Target, a YCII-related domain-containing protein from Ktedonobacteria (possibly one domain of it): MFDIPENMIVYYLRLLKRGPNWTPEETPELEQLQSAHLAYGQKLRAEGKLIINGPLIDNGYLRGCGIFRTASLEEAQALSDADPAVQAGRLVSEVHPWMTFKGIFPD

Starting design, a 67-residue minibinder: SLSPEQRRNLRLMYAIAQRELARLEAAGGLPEDQTTIEINRVLIAIAGSLLSDDPAERSRFNADFKN

This is the structural model for those sequences.
Amino acid sequence: MFDIPENMIVYYLRLLKRGPNWTPEETPELEQLQSAHLAYGQKLRAEGKLIINGPLIDNGYLRGCGIFRTASLEEAQALSDADPAVQAGRLVSEVHPWMTFKGIFPD
Amino acid sequence: SLSPEQRRNLRLMYAIAQRELARLEAAGGLPEDQTTIEINRVLIAIAGSLLSDDPAERSRFNADFKN
């Protein structure tokens, strides 16, 4: 698609999946990583870069998601890759352009 | 809280995502469709949460609609 229809906008949907260092155990180190991961999401939301995020509860390889409001796919991917959980290899991040209706989220 | 327009748009997103998921699963859930299947499942989960009458379900995702 070369043009975006006037009534549409592009957001960037993040999928977080189990990474190569993912484990089912709970340890103090993994609790600290989880806290850093959650804090990072809160920071991105406060900066207006991440509109919504959260876990998927089905205990599968798809662990979480987010919707980025960024100027480009490259910006969204870079922000997602900087997540402490992604940097540690516990999660892997995929980011996809997603075209939807204007007004679905507040400006 | 959601405006009437936001609620309408989320219901539309939900319906479209459900239709696409059903179409792709009826086609066999092919390996090349798995990413699109995952995307639509996520959209269903987000829209379903935001539209729910259950306060606990509405809070399942962290949402900041400003900025």

The site centres on target strands carrying Leu13, Ile52, Cys65, Ile67, His96 and Trp98, which the binder's second helix covers. The binder's first helix meets the target loop around Ile104, and its tail runs alongside target Ile51 to Gly54, near Arg45. Every structure and outcome here is computed, and none is measured. Each trial makes swaps in the binder and is compared with the reference, the best design so far.

Trial 1. What happens when the tail takes Asn62 to Asp and Asn67 to Glu?

Prediction: The variant is far inferior by the score. Asn62 lay against target Arg45 and made a backbone hydrogen bond with target Asn53, whereas Asp62 holds no lasting contact. Glu67 finds new hydrogen bonds to target Trp22, His37 and Arg63, suggesting a rearranged tail, though neither swap is isolated.

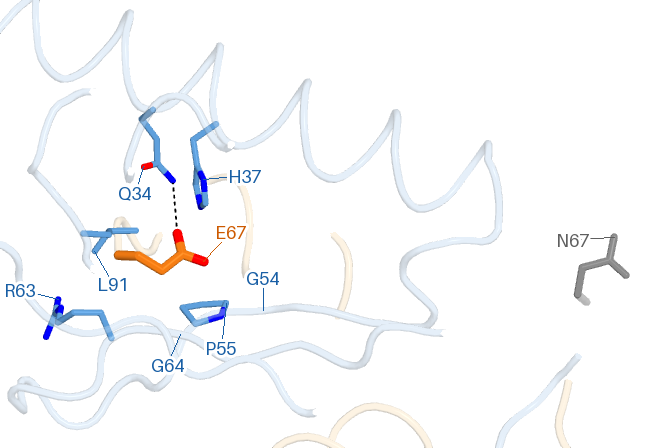
Asn67 to Glu near target His37, Pro55 and Arg63, with the old binder overlaid on the new pose (old side chain gray, new orange, target residues blue). Each close-up shows one of several predicted models, with close polar atoms joined by dashes; the discussion ignores those that don't recur across predictions.

Trial 2. How do Gln18 to Arg, in the first helix, and Ala63 to Tyr, in the tail, fare?

Prediction: By the score, the pair is inferior. Position 18 has no stable target contact either way, and Tyr63 rests on target Ile52 as alanine did. The contacts leave the decline unexplained.

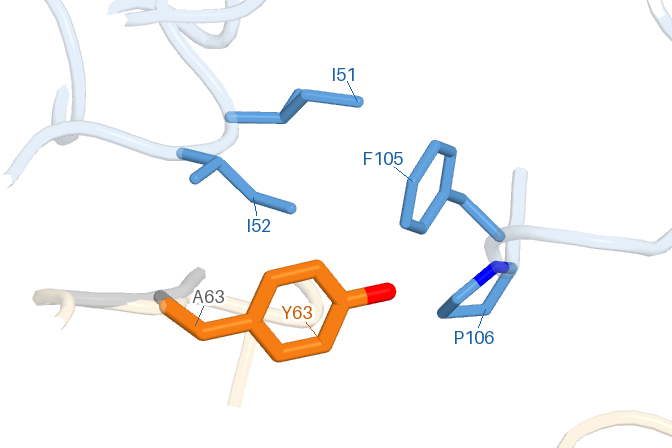
Ala63 to Tyr beside target Ile51, Ile52, Phe105 and Pro106.

Trial 3. What follows from Glu38 to Arg and Ile46 to Thr, both in the second helix?

Prediction: This design is far inferior by the score, with no reliable binding pose. Glu38 formed a salt bridge with target Lys17, which arginine could repel. Ile46 sat against target Ile52, Cys65 and Ile67, a nonpolar patch that may suit threonine poorly. Either swap could be responsible.

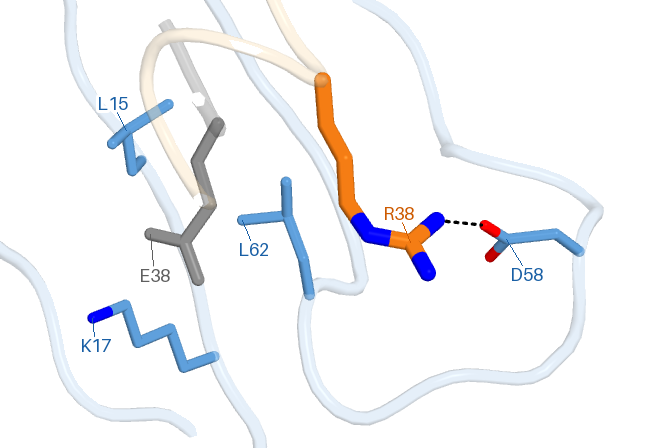
Glu38 to Arg near target Lys17, Asp58 and Leu62.

Trial 4. What do Phe61 to Ile and Asp64 to Phe do in the tail?

Prediction: They leave it far inferior by the score, and the binder cannot be placed with confidence. Phe61 covered target Ile52, Asn53, Gly54 and Cys65, while Asp64 touched target Arg45 and bonded to Ile51 through the backbone. Losing the ring, the acid or both may unseat the tail.

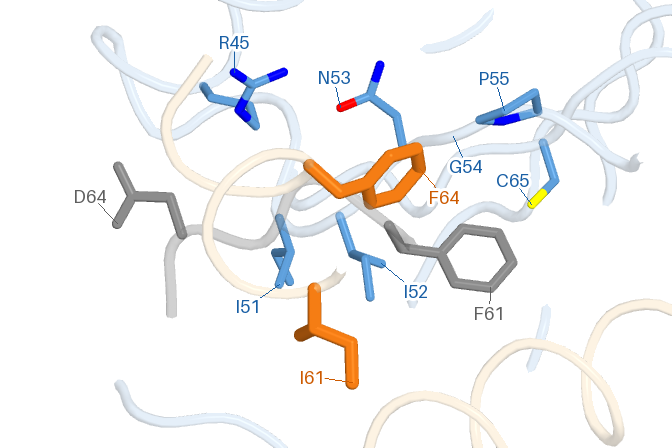
Phe61 to Ile and Asp64 to Phe, overlaid on the earlier pose near target Arg45, Ile51, Ile52 and Cys65.

Trial 5. What comes of Leu12 to Ala, in the first helix, with Arg60 to Phe, just before the tail?

Prediction: The result is far inferior by the score. Leu12 leaned on target Phe101, which alanine hardly reaches. Phe60 settles on target Pro55 and Ile57, which arginine only grazed, and the tail gains polar contacts. The lost packing may outweigh these gains, but the swaps cannot be separated.

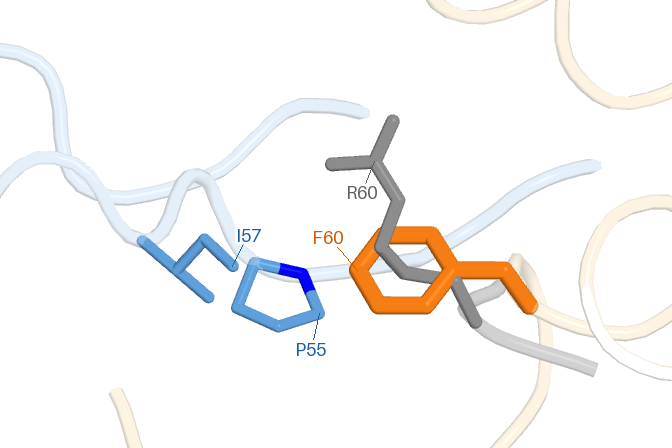
Arg60 to Phe beside target Pro55 and Ile57.

Trial 6. How does Ala63 to Tyr do alone?

Prediction: It is inferior by the score. The ring keeps alanine's contact with target Ile52 and adds Phe105 and Pro106. These contacts do not account for the drop, and they show that touching more of the target need not help.

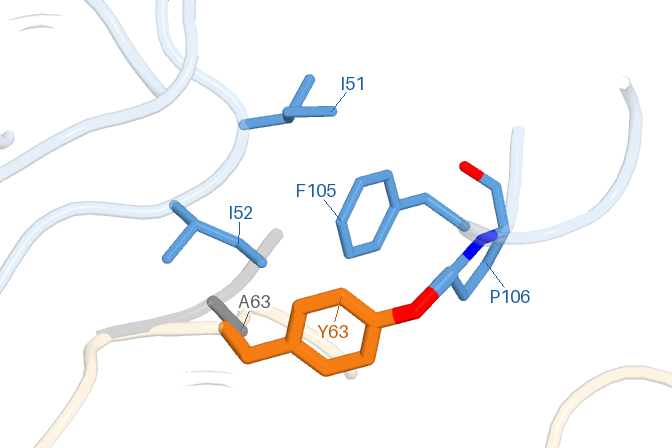
Ala63 to Tyr with target Ile52, Phe105 and Pro106.

Trial 7. What about Gln6 to Arg and Arg8 to Ala in the first helix?

Prediction: Superior by the score, this pair enters the reference. Gln6 only brushed the target loop, while Arg6 lies along Ile104 and Pro106 and hydrogen bonds to the Ile104 backbone. Binder Asn9 gains a bond to the target Gly103 backbone, although binder Leu10 leaves Ile104. Position 8 has no lasting contact either way. A closer grip on the loop is plausible, but the credit belongs to the pair.

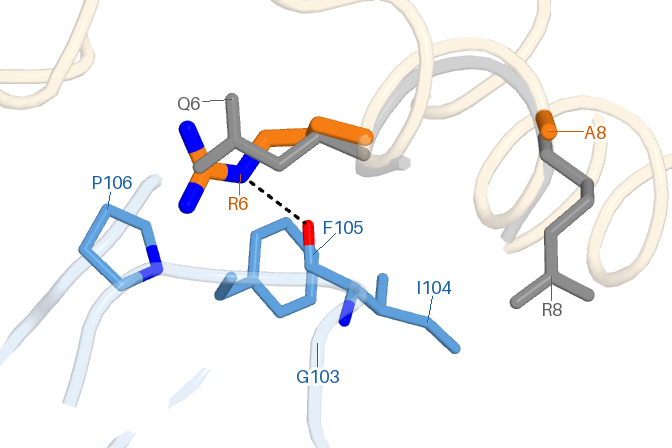
Gln6 to Arg and Arg8 to Ala, with target Gly103 to Pro106.

Trial 8. Where does Asp64 to Gln take the design?

Prediction: By the score it is far inferior. In this reference Asp64 only skims target Arg45 and Ile51, and Gln64 skims just Arg45. Binder Asn9 also loses target Gly103, and binder Ile46 loses target Ile52. A negative charge near Arg45 may matter more than its light contact suggests.

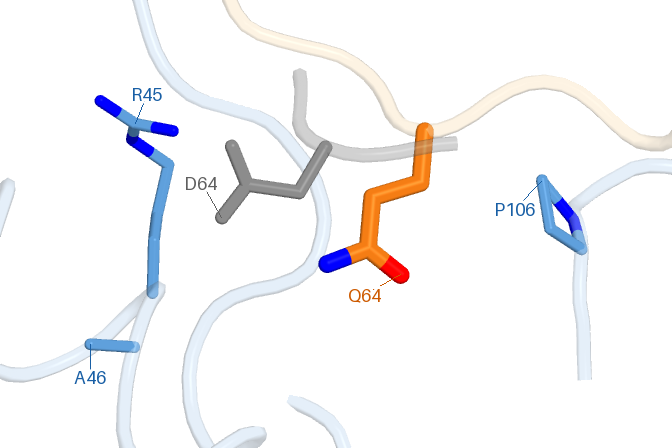
Asp64 to Gln near target Arg45, Ala46 and Pro106.

Trial 9. What is the effect of Asn62 to Tyr together with Ala63 to Tyr?

Prediction: The combination is superior by the score, and both swaps are kept. Tyr62 preserves the backbone bond to target Asn53 and spreads from Arg45 onto Leu38, Asn53 and Gly54. Tyr63 stays on target Ile52. The broad ring at 62 plausibly fills the space between target helix and strand, but it is never tested without Tyr63.

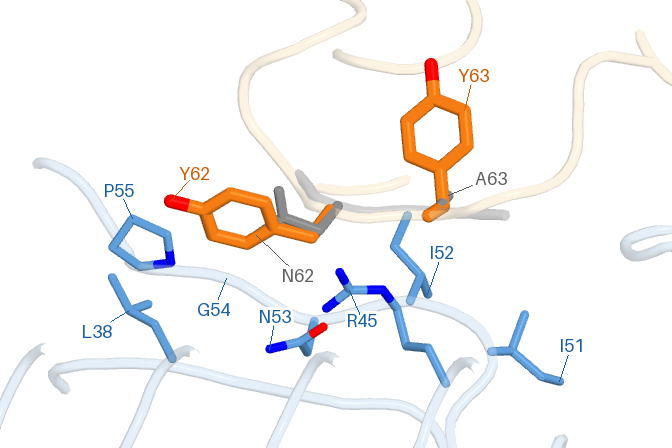
Asn62 to Tyr and Ala63 to Tyr among target Leu38, Arg45, Ile52 and Asn53.

Trial 10. How does Lys66 to Glu, near the tail's end, compare?

Prediction: It proves superior by the score and joins the reference. Neither residue holds a target contact, and binder Arg6 even loses its hydrogen bond to target Ile104. The charge reversal may act indirectly, but the contacts offer no explanation.

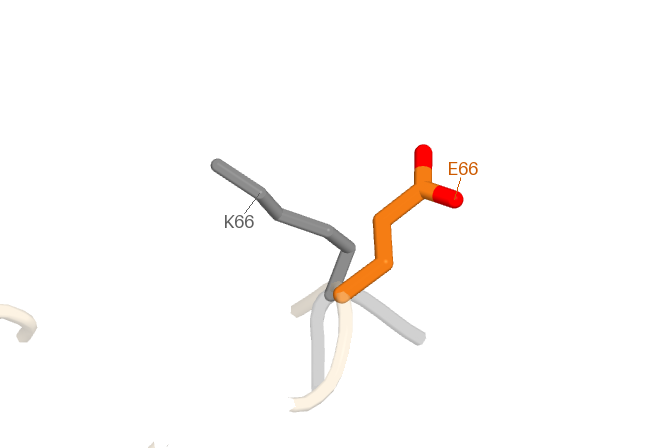
Lys66 to Glu, with no target residue close enough to draw.

Trial 11. What results from Val42 to Ala, in the second helix, and Asp64 to Arg?

Prediction: The two are inferior by the score. Ala42 still meets target Leu13 and Cys65. Asp64, by now in a salt bridge with target Arg45, gives way to an arginine that hydrogen bonds to the backbone of Arg45 and Ile51. Binder Tyr62 slips off target Asn53 and Gly54. The lost charge pair or the smaller side chain at 42 could be the cost.

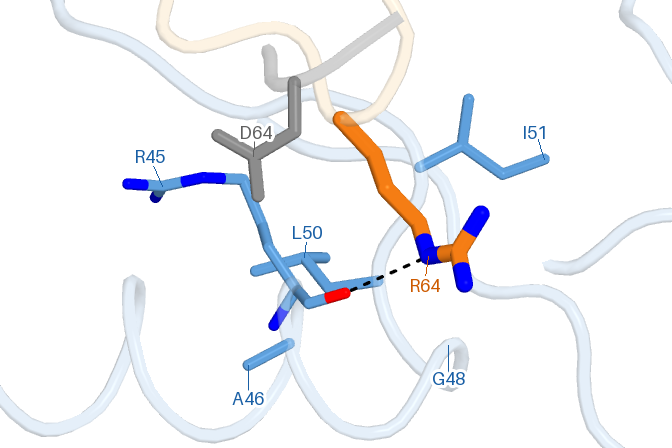
Asp64 to Arg near target Arg45, Gly48 and Ile51.

Trial 12. How do Arg60 to Ala and Asp64 to Tyr turn out?

Prediction: This variant is far inferior by the score. Position 60 is marginal to the interface before and after. Tyr64 lies against target Arg45 and Ile51 but cannot form the salt bridge, and binder Tyr62 loses target Leu38. That fits a preference for the acid, although Ala60 may contribute.

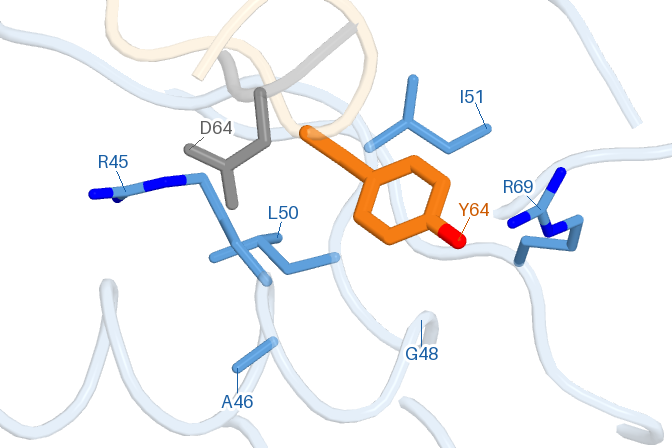
Asp64 to Tyr near target Arg45, Ile51 and Arg69.

Trial 13. What does Tyr62 to Pro do?

Prediction: By the score, proline is far inferior. Of tyrosine's target partners, Leu38, Arg45, Asn53 and Gly54, only Arg45 remains. The backbone bond to Asn53 disappears too, as might be expected of a residue with no amide hydrogen to donate. Both losses probably count.

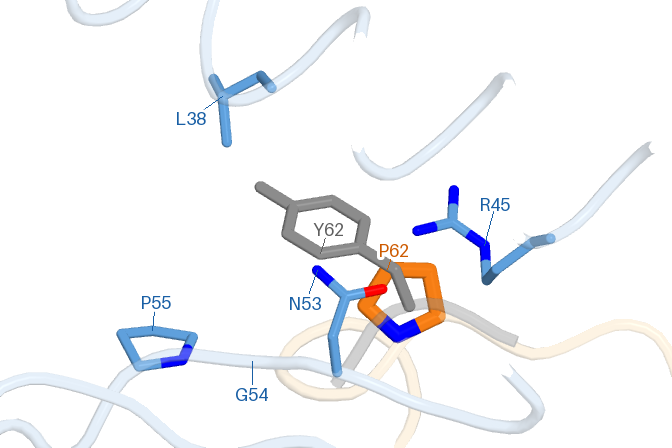
Tyr62 to Pro among target Leu38, Arg45, Asn53 and Gly54.

Trial 14. And Phe61 to Ala?

Prediction: Alanine here is far inferior by the score. The ring's packing against target Ile52, Asn53, Gly54, Leu56 and Cys65 is replaced by a backbone bond to Gly54. The pose shifts, and binder Thr35, Leu43 and Tyr62 lose contacts. The ring appears to anchor the whole binder.

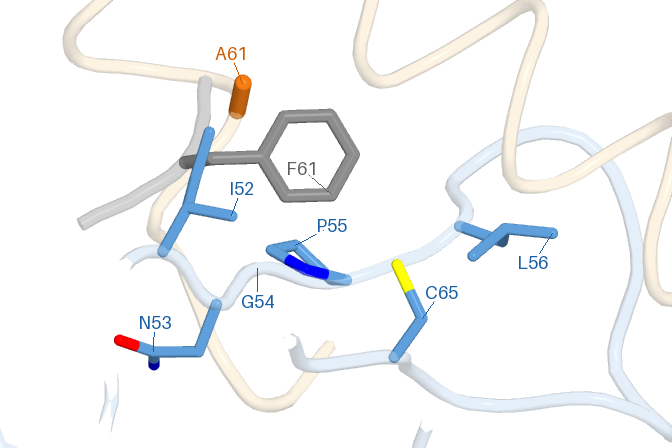
Phe61 to Ala beside target Ile52, Gly54, Leu56 and Cys65.

Trial 15. What happens with Val42 to Gln and Phe61 to Val?

Prediction: Far inferior by the score, the design has no dependable pose. Val42 and Phe61 both sat on target Cys65. Valine probably cannot fill the ring's place, consistent with the other smaller residues tried at 61, and polar glutamine may fit badly against target Leu13. Their shares are unknown.

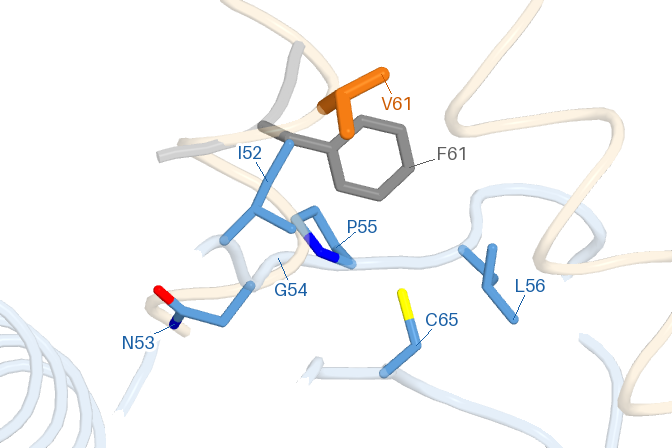
Phe61 to Val, overlaid on the earlier pose near target Ile52, Leu56 and Cys65.

Trial 16. How does Ile46 to Leu fare?

Prediction: It is about level by the score, and the reference stands. Leucine meets the same target Ile52, Cys65 and Ile67, so this patch seems to accept either shape of nonpolar side chain.

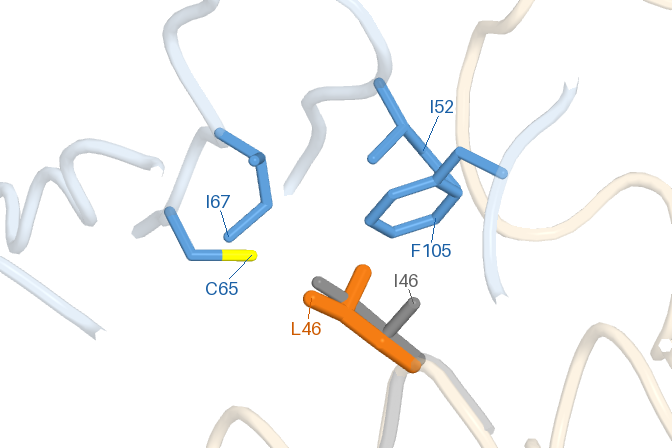
Ile46 to Leu against target Ile52, Cys65 and Ile67.

The best design comes from trial 10 and carries Gln6 to Arg, Arg8 to Ala, Asn62 to Tyr, Ala63 to Tyr and Lys66 to Glu. It is far superior to the start by the score, with a confidently predicted interface.

Final design: SLSPERRANLRLMYAIAQRELARLEAAGGLPEDQTTIEINRVLIAIAGSLLSDDPAERSRFYYDFEN

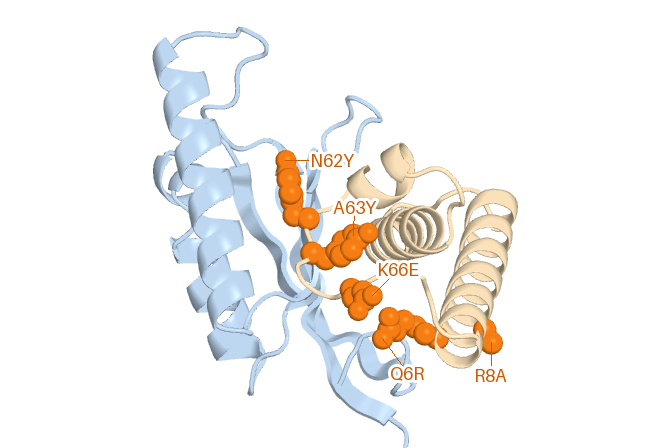
The final complex, with the target pale blue, the binder pale orange and side chains that differ from the start as orange spheres.

For this target, the predictions favor a nonpolar helix face over the strands, with isoleucine or leucine at binder position 46 and, less certainly, valine at 42. In the tail they favor phenylalanine at 61 against target Ile52 and Cys65, tyrosine at 62 with its backbone bond to target Asn53, and aspartate at 64 beside target Arg45. Glutamate is preferred to lysine at 66, for unclear reasons. Binder Glu38 facing target Lys17, Leu12 near target Phe101 and Arg6 along the target's Ile104 loop are worth keeping, though each is tested only alongside another swap. The predictions count against smaller residues at 61, proline at 62, removing the acid at 64, and tyrosine at 63 while 62 remains asparagine.